# Substitutions in a minibinder against a cyclic diguanosine monophosphate-binding protein

Target sequence: MATESDKQERRRHTRVDFRADARLNTDGSQWPCELLNVSVKGALLTRPEGWPGNEGDRSLLSIALEGGAPVEMEVNVVRVEAEKVACDWDMFDVAGFVQLRRMLEQQLGDPELVARELTQLYSQD

Starting minibinder, 78 residues: HLPPLTKEERKDLKKQLKEAREEMHKLDKQRLKFMAEFEANGGSPKDPYYPNTTEGYLLGIAYYFAQWLKIKSLLRRN

A model of the two together, with the target as the first chain:
């Protein structure tokens, strides 16, 4: 299932299979896609049809959640494949950190796991 | 170009980095303890006391995370 690039990313942080409708907001237009998985470092998406984005672009990712307002996160596009786009979360402020953590905790149902993953992130040099 | 850090500046920043990490870890432990005890005592997650408390801890953790990021950025100044 995982590509070689996904294997490298997985070796550093756990990827969580979390499927949701999403949109990339690129150049003022919204491009529908699907969230495939997430980690504390980033997200893997389906590639939107006709999407003009390129590696190195910044974009706003909007993730649809049941029963609430969508979660919006800024991302950097790190890899564009035929059917998939890999993104890293941008450098985020307090609000972005809180939203990512809420999302992961809600989807995993295991706040202790999320705390361990984030603790590992900030314990590295 | 920023000037290189002095030996004393680097030592102080490394101390601040450790302190920020320790505060984040402390708050995480307190938040997890609250969540476990609230559930064990039959608390309802719909009670506003629960999200108000867990969010308060989370905001404190995020504050120290932002400080940790800032300090890491300053330490790259060699």
């Amino acid at each position: 299932m995982a590509t070689e690039s996904d294997k490298q990313e997985r070796r550093r942080h756990t990827r969580v299979d979390f499927r949701a409708d999403a949109r990339l907001n690129t150049d003022g237009s919204q491009w529908p896609c699907e969230l495939l998985n997430v980690s504390v470092k980033g997200a893997l998406l389906t590639r939107p049809e006709g999407w003009p984005g390129n590696e190195g672009d910044r974009s706003l990712l909007s993730i649809a959640l049941e029963g609430g307002a969508p979660v919006e996160m800024e991302v950097n596009v790190v890899r564009v494949e035929a059917e998939k786009v890999a993104c890293d979360w941008d450098m985020f402020d307090v609000a972005g950190f809180v939203q990512l953590r809420r999302m992961l905790e809600q989807q995993l149902g295991d706040p202790e796991l999320v705390a361990r993953e984030l603790t590992q992130l900030y314990s590295q040099d | 170009h920023l000037p290189p850090l002095t030996k004393e500046e680097r030592k102080d920043l490394k101390k601040q980095l450790k302190e920020a990490r320790e505060e984040m870890h402390k708050l995480d432990k307190q938040r997890l303890k609250f969540m476990a005890e609230f559930e064990a005592n039959g608390g309802s997650p719909k009670d506003p006391y629960y999200p108000n408390t867990t969010e308060g801890y989370l905001l404190g953790i995020a504050y120290y995370f932002a400080q940790w990021l800032k300090i890491k950025s300053l330490l790259r100044r060699n």

The site on this cyclic diguanosine monophosphate-binding protein was largely helical, combining nonpolar and aromatic residues (F92, V94, F97, V98, Y122) with charged ones (R101, R102, E105, E112). Binder helix 1 began against target R101, E105, P111, E112 and Y122, while helix 2 covered the surface around target F97.

All structures and binding effects described here were computed, not measured. Each mutant was built from and compared with the current lead, initially the starting design.

## M24->L and L32->Y

Together, M24->L and L32->Y in helix 1 were predicted to be strongly deleterious. Binder M24 had rested on target Y122, and L32 on target P111 and E112. The mutant could not be placed reliably. Tyrosine may have been too bulky, but neither substitution was tested alone.

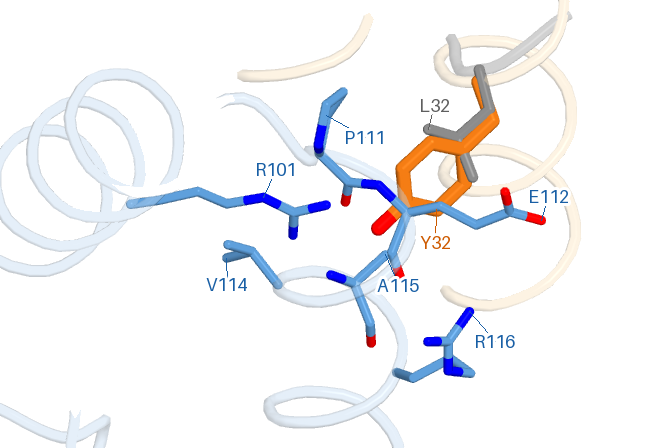
L32->Y overlaid on the earlier pose near target P111, E112 and A115, with the old side chain gray, the new one orange and target residues blue. These views use one predicted model apiece and draw its polar contacts as dashes; the text counts only contacts that most of the models share.

## L59->Q

The helix 2 substitution L59->Q was predicted to be neutral and was not kept. Leucine had only grazed target V94 and V98, so little was probably lost when glutamine made no lasting contact. Elsewhere, binder H25 gained a backbone hydrogen bond with target Y122.

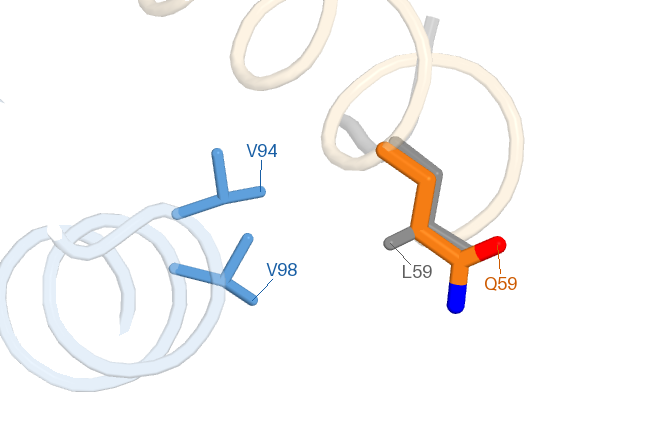
L59->Q beside target V94 and V98.

## D28->E and A66->V

Combining D28->E with A66->V was predicted to be beneficial, and this mutant became the current lead. In helix 1, the longer glutamate preserved the salt bridge to target R101 and also reached A115. In helix 2, alanine had scarcely met target V94, whereas valine nestled against F92, D93 and V94. Either gain in packing could have contributed.

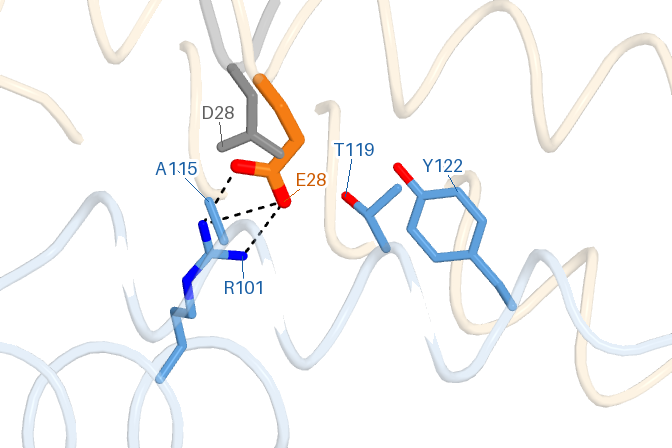
D28->E with target R101, A115, T119 and Y122.

## E28->I

A strongly deleterious effect was predicted for E28->I. Glutamate had paired with target R101 and touched A115, but isoleucine yielded no dependable binding pose. A nonpolar side chain presumably could not replace the acid's attraction to the arginine.

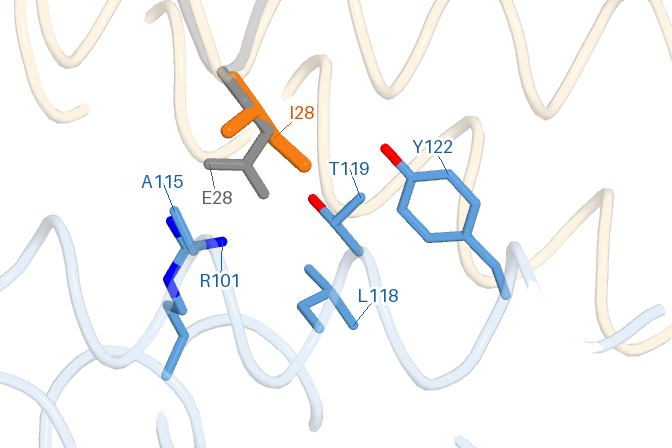
E28->I among target R101, A115, L118 and Y122.

## R31->Q and L58->I

The mutant carrying R31->Q and L58->I was predicted to be deleterious. In helix 1, R31 had formed a salt bridge with target E105 while lying near the like-charged R101; glutamine hydrogen-bonded to R101 instead. In helix 2, I58 retained leucine's contact with target V98 but not with R101. Helix 2 also lost packing against target M91, F92 and V94, and the losses apparently outweighed new contacts with P111 and Y122.

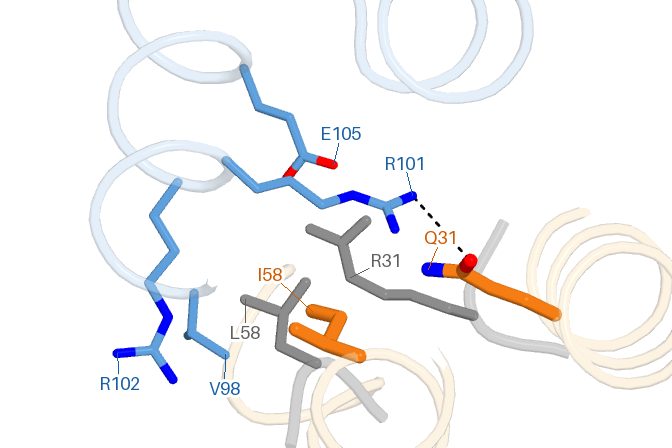
L58->I and R31->Q with target V98, R101, R102 and E105.

## M35->I and A62->F

For M35->I with A62->F, the prediction was strongly deleterious. Binder M35 had touched target P111, and A62 had sat against target V94 and F97. No trustworthy complex emerged. A phenyl ring may not have fitted the space that alanine occupied, although M35->I could also have been responsible.

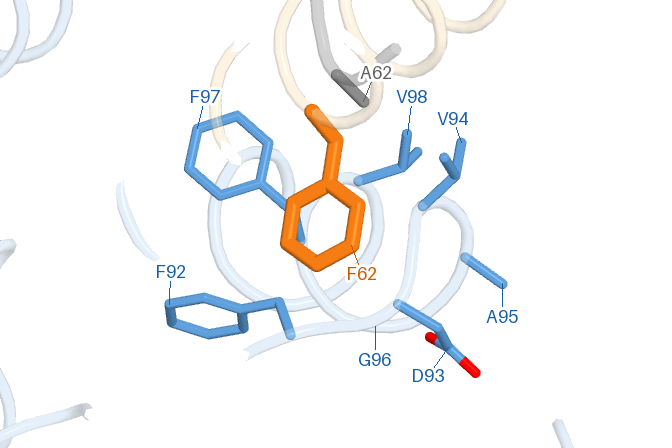
A62->F overlaid on the earlier pose near target V94, F97 and V98.

## V66->L

On its own, V66->L was predicted to be deleterious. Leucine still met target F92 and V94 but lost valine's contact with D93. This suggested that shape mattered here, with branching close to the backbone suiting the target surface better.

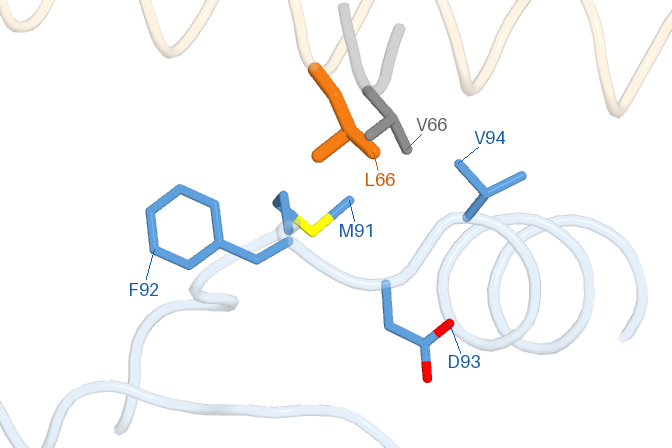
V66->L beside target M91, F92, D93 and V94.

## E28->D and V66->I

The pair E28->D and V66->I was predicted to be neutral, so the current lead kept E28 and V66. Aspartate maintained the contacts with target R101 and A115. Isoleucine touched target D93 and V94 but not F92, and binder I61 gained packing against target F97.

This mutant differed from the start only at position 66, yet matched the current lead. The earlier benefit therefore probably owed more to replacing A66 than to lengthening the acid.

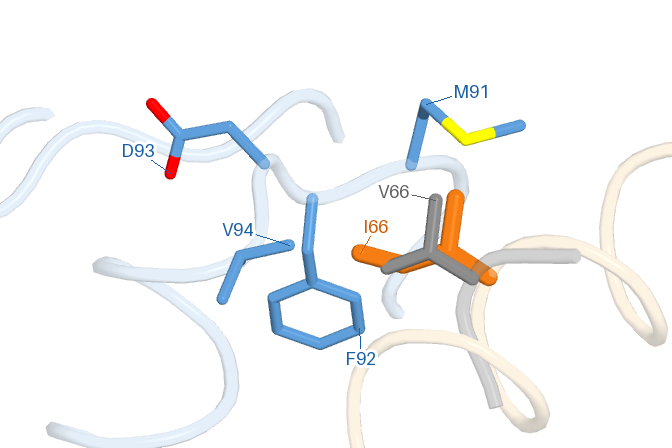
V66->I beside target M91, F92, D93 and V94.

## R21->K and E55->K

Introducing R21->K and E55->K was predicted to be strongly deleterious. In helix 1, R21 had lain against target Y122 and paired with D125; in helix 2, E55 had just brushed target R102. The mutant's placement was uncertain. Lysine may have been a poor stand-in for arginine's flat, charged group, or K55 may have been repelled by the target's arginines.

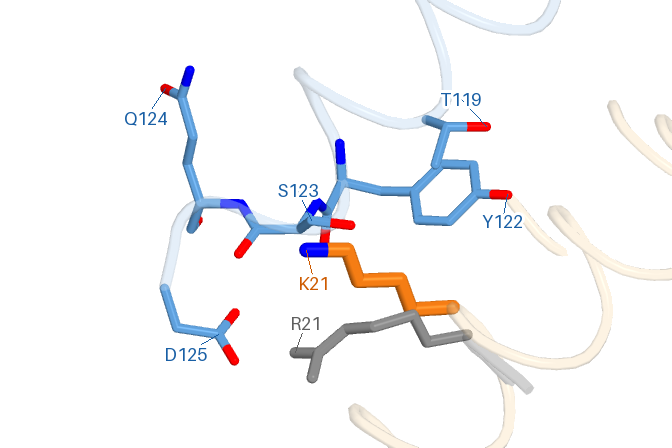
R21->K overlaid on the earlier pose near target Y122, S123 and D125.

## H25->R and L59->Q

H25->R with L59->Q was predicted to be beneficial, and both entered the current lead. In helix 1, histidine had hardly reached target T119 and Y122. The longer arginine packed against both, made a backbone hydrogen bond with Y122 and hydrogen-bonded to target S123. Position 59 stayed marginal to target V94 and V98. Since L59->Q had been neutral in an earlier background, R25 was the likelier source of the gain.

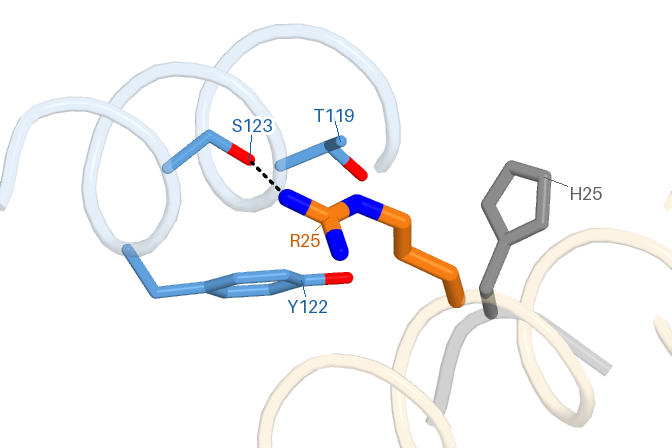
H25->R with target T119, Y122 and S123.

## E28->K

The charge reversal E28->K was predicted to be strongly deleterious. Glutamate had engaged target R101 and A115, while the lysine mutant had no credible pose. Repulsion from R101 was plausible, but the similar result with isoleucine suggested that losing the acid was damaging enough.

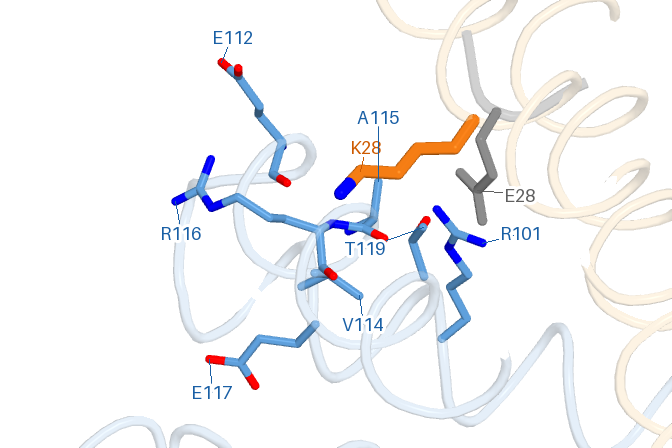
E28->K overlaid on the earlier pose near target R101, E112 and A115.

## R31->E and L69->R

Made jointly, R31->E and L69->R were predicted to be strongly deleterious. Binder E31 paired with target R101 but lay near E105, exchanging one like-charge neighbor for another. In helix 2, R69 largely gave up leucine's packing against target M91. Binder E39 also approached the like-charged target E112. Added packing against target F97 and E112 apparently did not compensate.

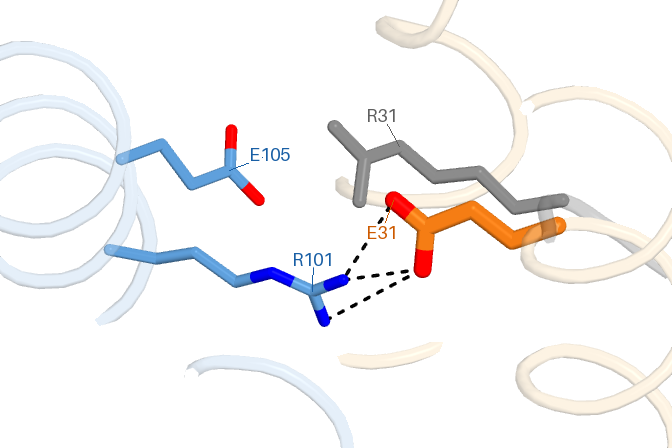
R31->E with target R101 and E105.

## E28->Q and L69->G

A strongly deleterious outcome was predicted for E28->Q with L69->G. Glutamine still touched target A115 but could not form the R101 salt bridge, and glycine lost the contact with target M91. Binder M35 and L58 also parted from target P111 and R102, respectively. The missing charge, reduced packing and glycine's tendency to loosen helices were all possible causes.

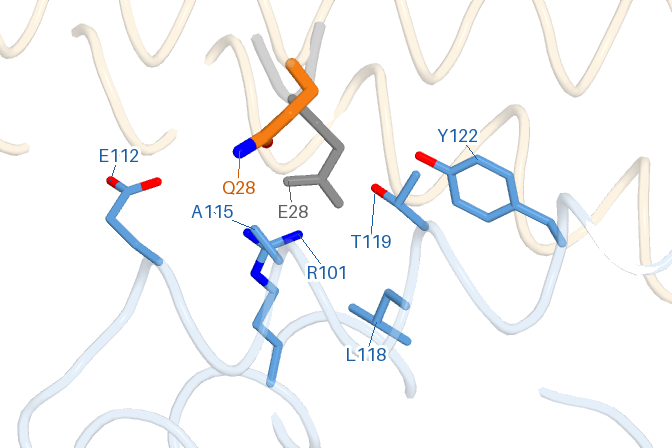
E28->Q among target R101, E112, A115 and L118.

## A62->S

The small substitution A62->S was predicted to be beneficial and was carried forward. Serine kept alanine's contact with target F97, gave up V94 and hydrogen-bonded to R101.

The binder also shifted. Its E28 left target R101 and A115, and its R25 stopped packing against target Y122. Binder E55 now paired with R101, while binder R31 formed a salt bridge with target E112 and M35 leaned on that same glutamate. The benefit may have reflected this rearrangement as much as the new hydroxyl bond.

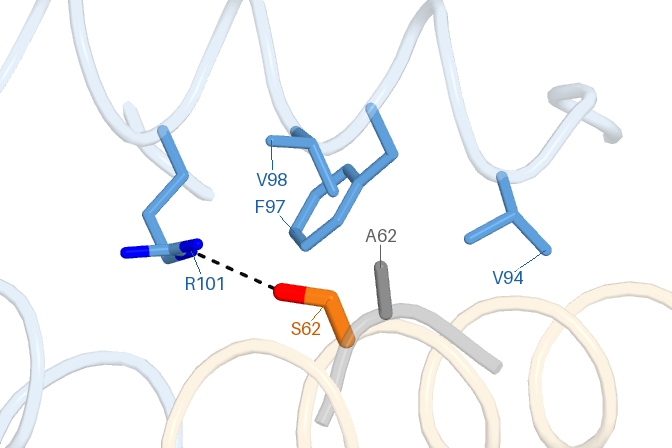
A62->S with target V94, F97, V98 and R101.

## L69->I and R76->A

In helix 2, L69->I plus R76->A was predicted to be strongly deleterious. In the shifted pose, L69 had only skimmed target W89, D90 and F92. Isoleucine packed against D90, but alanine removed the salt bridge from binder R76 to that aspartate. This loss was a likely cause, though it was not isolated.

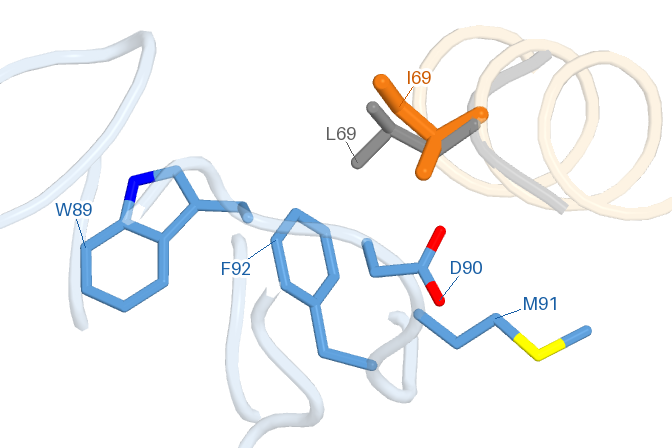
L69->I near target W89, D90, M91 and F92.

## L69->Y

L69->Y was predicted to be deleterious. Where leucine had made only glancing contact, tyrosine packed against target W89 and F92 and hydrogen-bonded to the W89 backbone. However, binder S73 and R76 lost their hydrogen bond and salt bridge to target D90. The larger ring apparently cost more there than it gained locally.

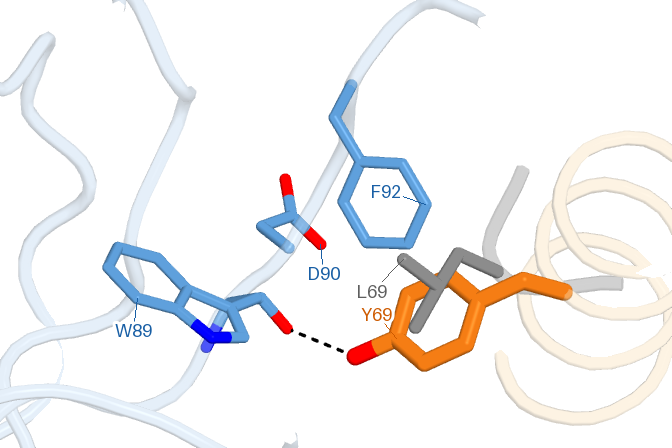
L69->Y near target W89, D90 and F92.

## The final design

The best design was the A62->S mutant, which also carried H25->R, D28->E, L59->Q and A66->V. It was predicted to bind far better than the start, with a confidently modelled interface.

Final sequence: HLPPLTKEERKDLKKQLKEAREEMRKLEKQRLKFMAEFEANGGSPKDPYYPNTTEGYLQGISYYFVQWLKIKSLLRRN

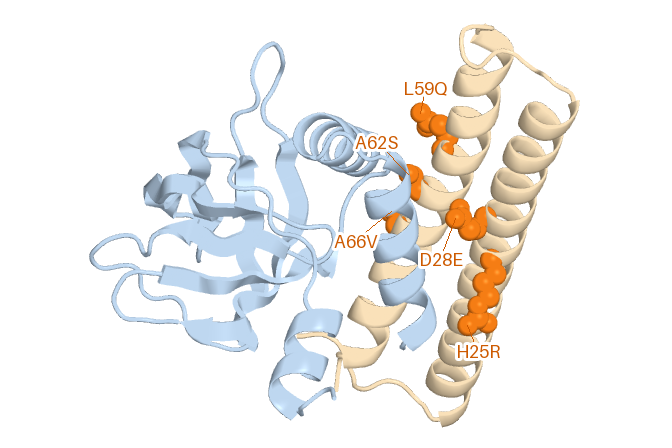
The final complex, with the target pale blue, the binder pale orange and side chains that differ from the start as orange spheres.

## What this target wanted from a binder

The predictions favored a nonpolar center. Binder F65 covered target F97, L118 and L121, while binder R21, M24 and W68 gathered around target Y122. Binder position 66 suited valine or isoleucine against target D93 and V94, and position 62 suited a small hydrogen-bonding serine beside target F97 and R101.

Around that center, they favored complementary charges: basic binder residues at 21, 31 and 76 opposite target D125, E112 and D90, respectively, and an acid for target R101, supplied by position 28 before the shift and E55 afterward. Arginine at binder position 25 probably helped as well.

The predictions disfavored isoleucine or lysine at binder position 28 in the earlier pose, leucine at 66, and substitutions that broke the polar bonds to target D90. Large aromatic residues at binder positions 32 and 62 also looked unfavorable, although that evidence came only from paired substitutions.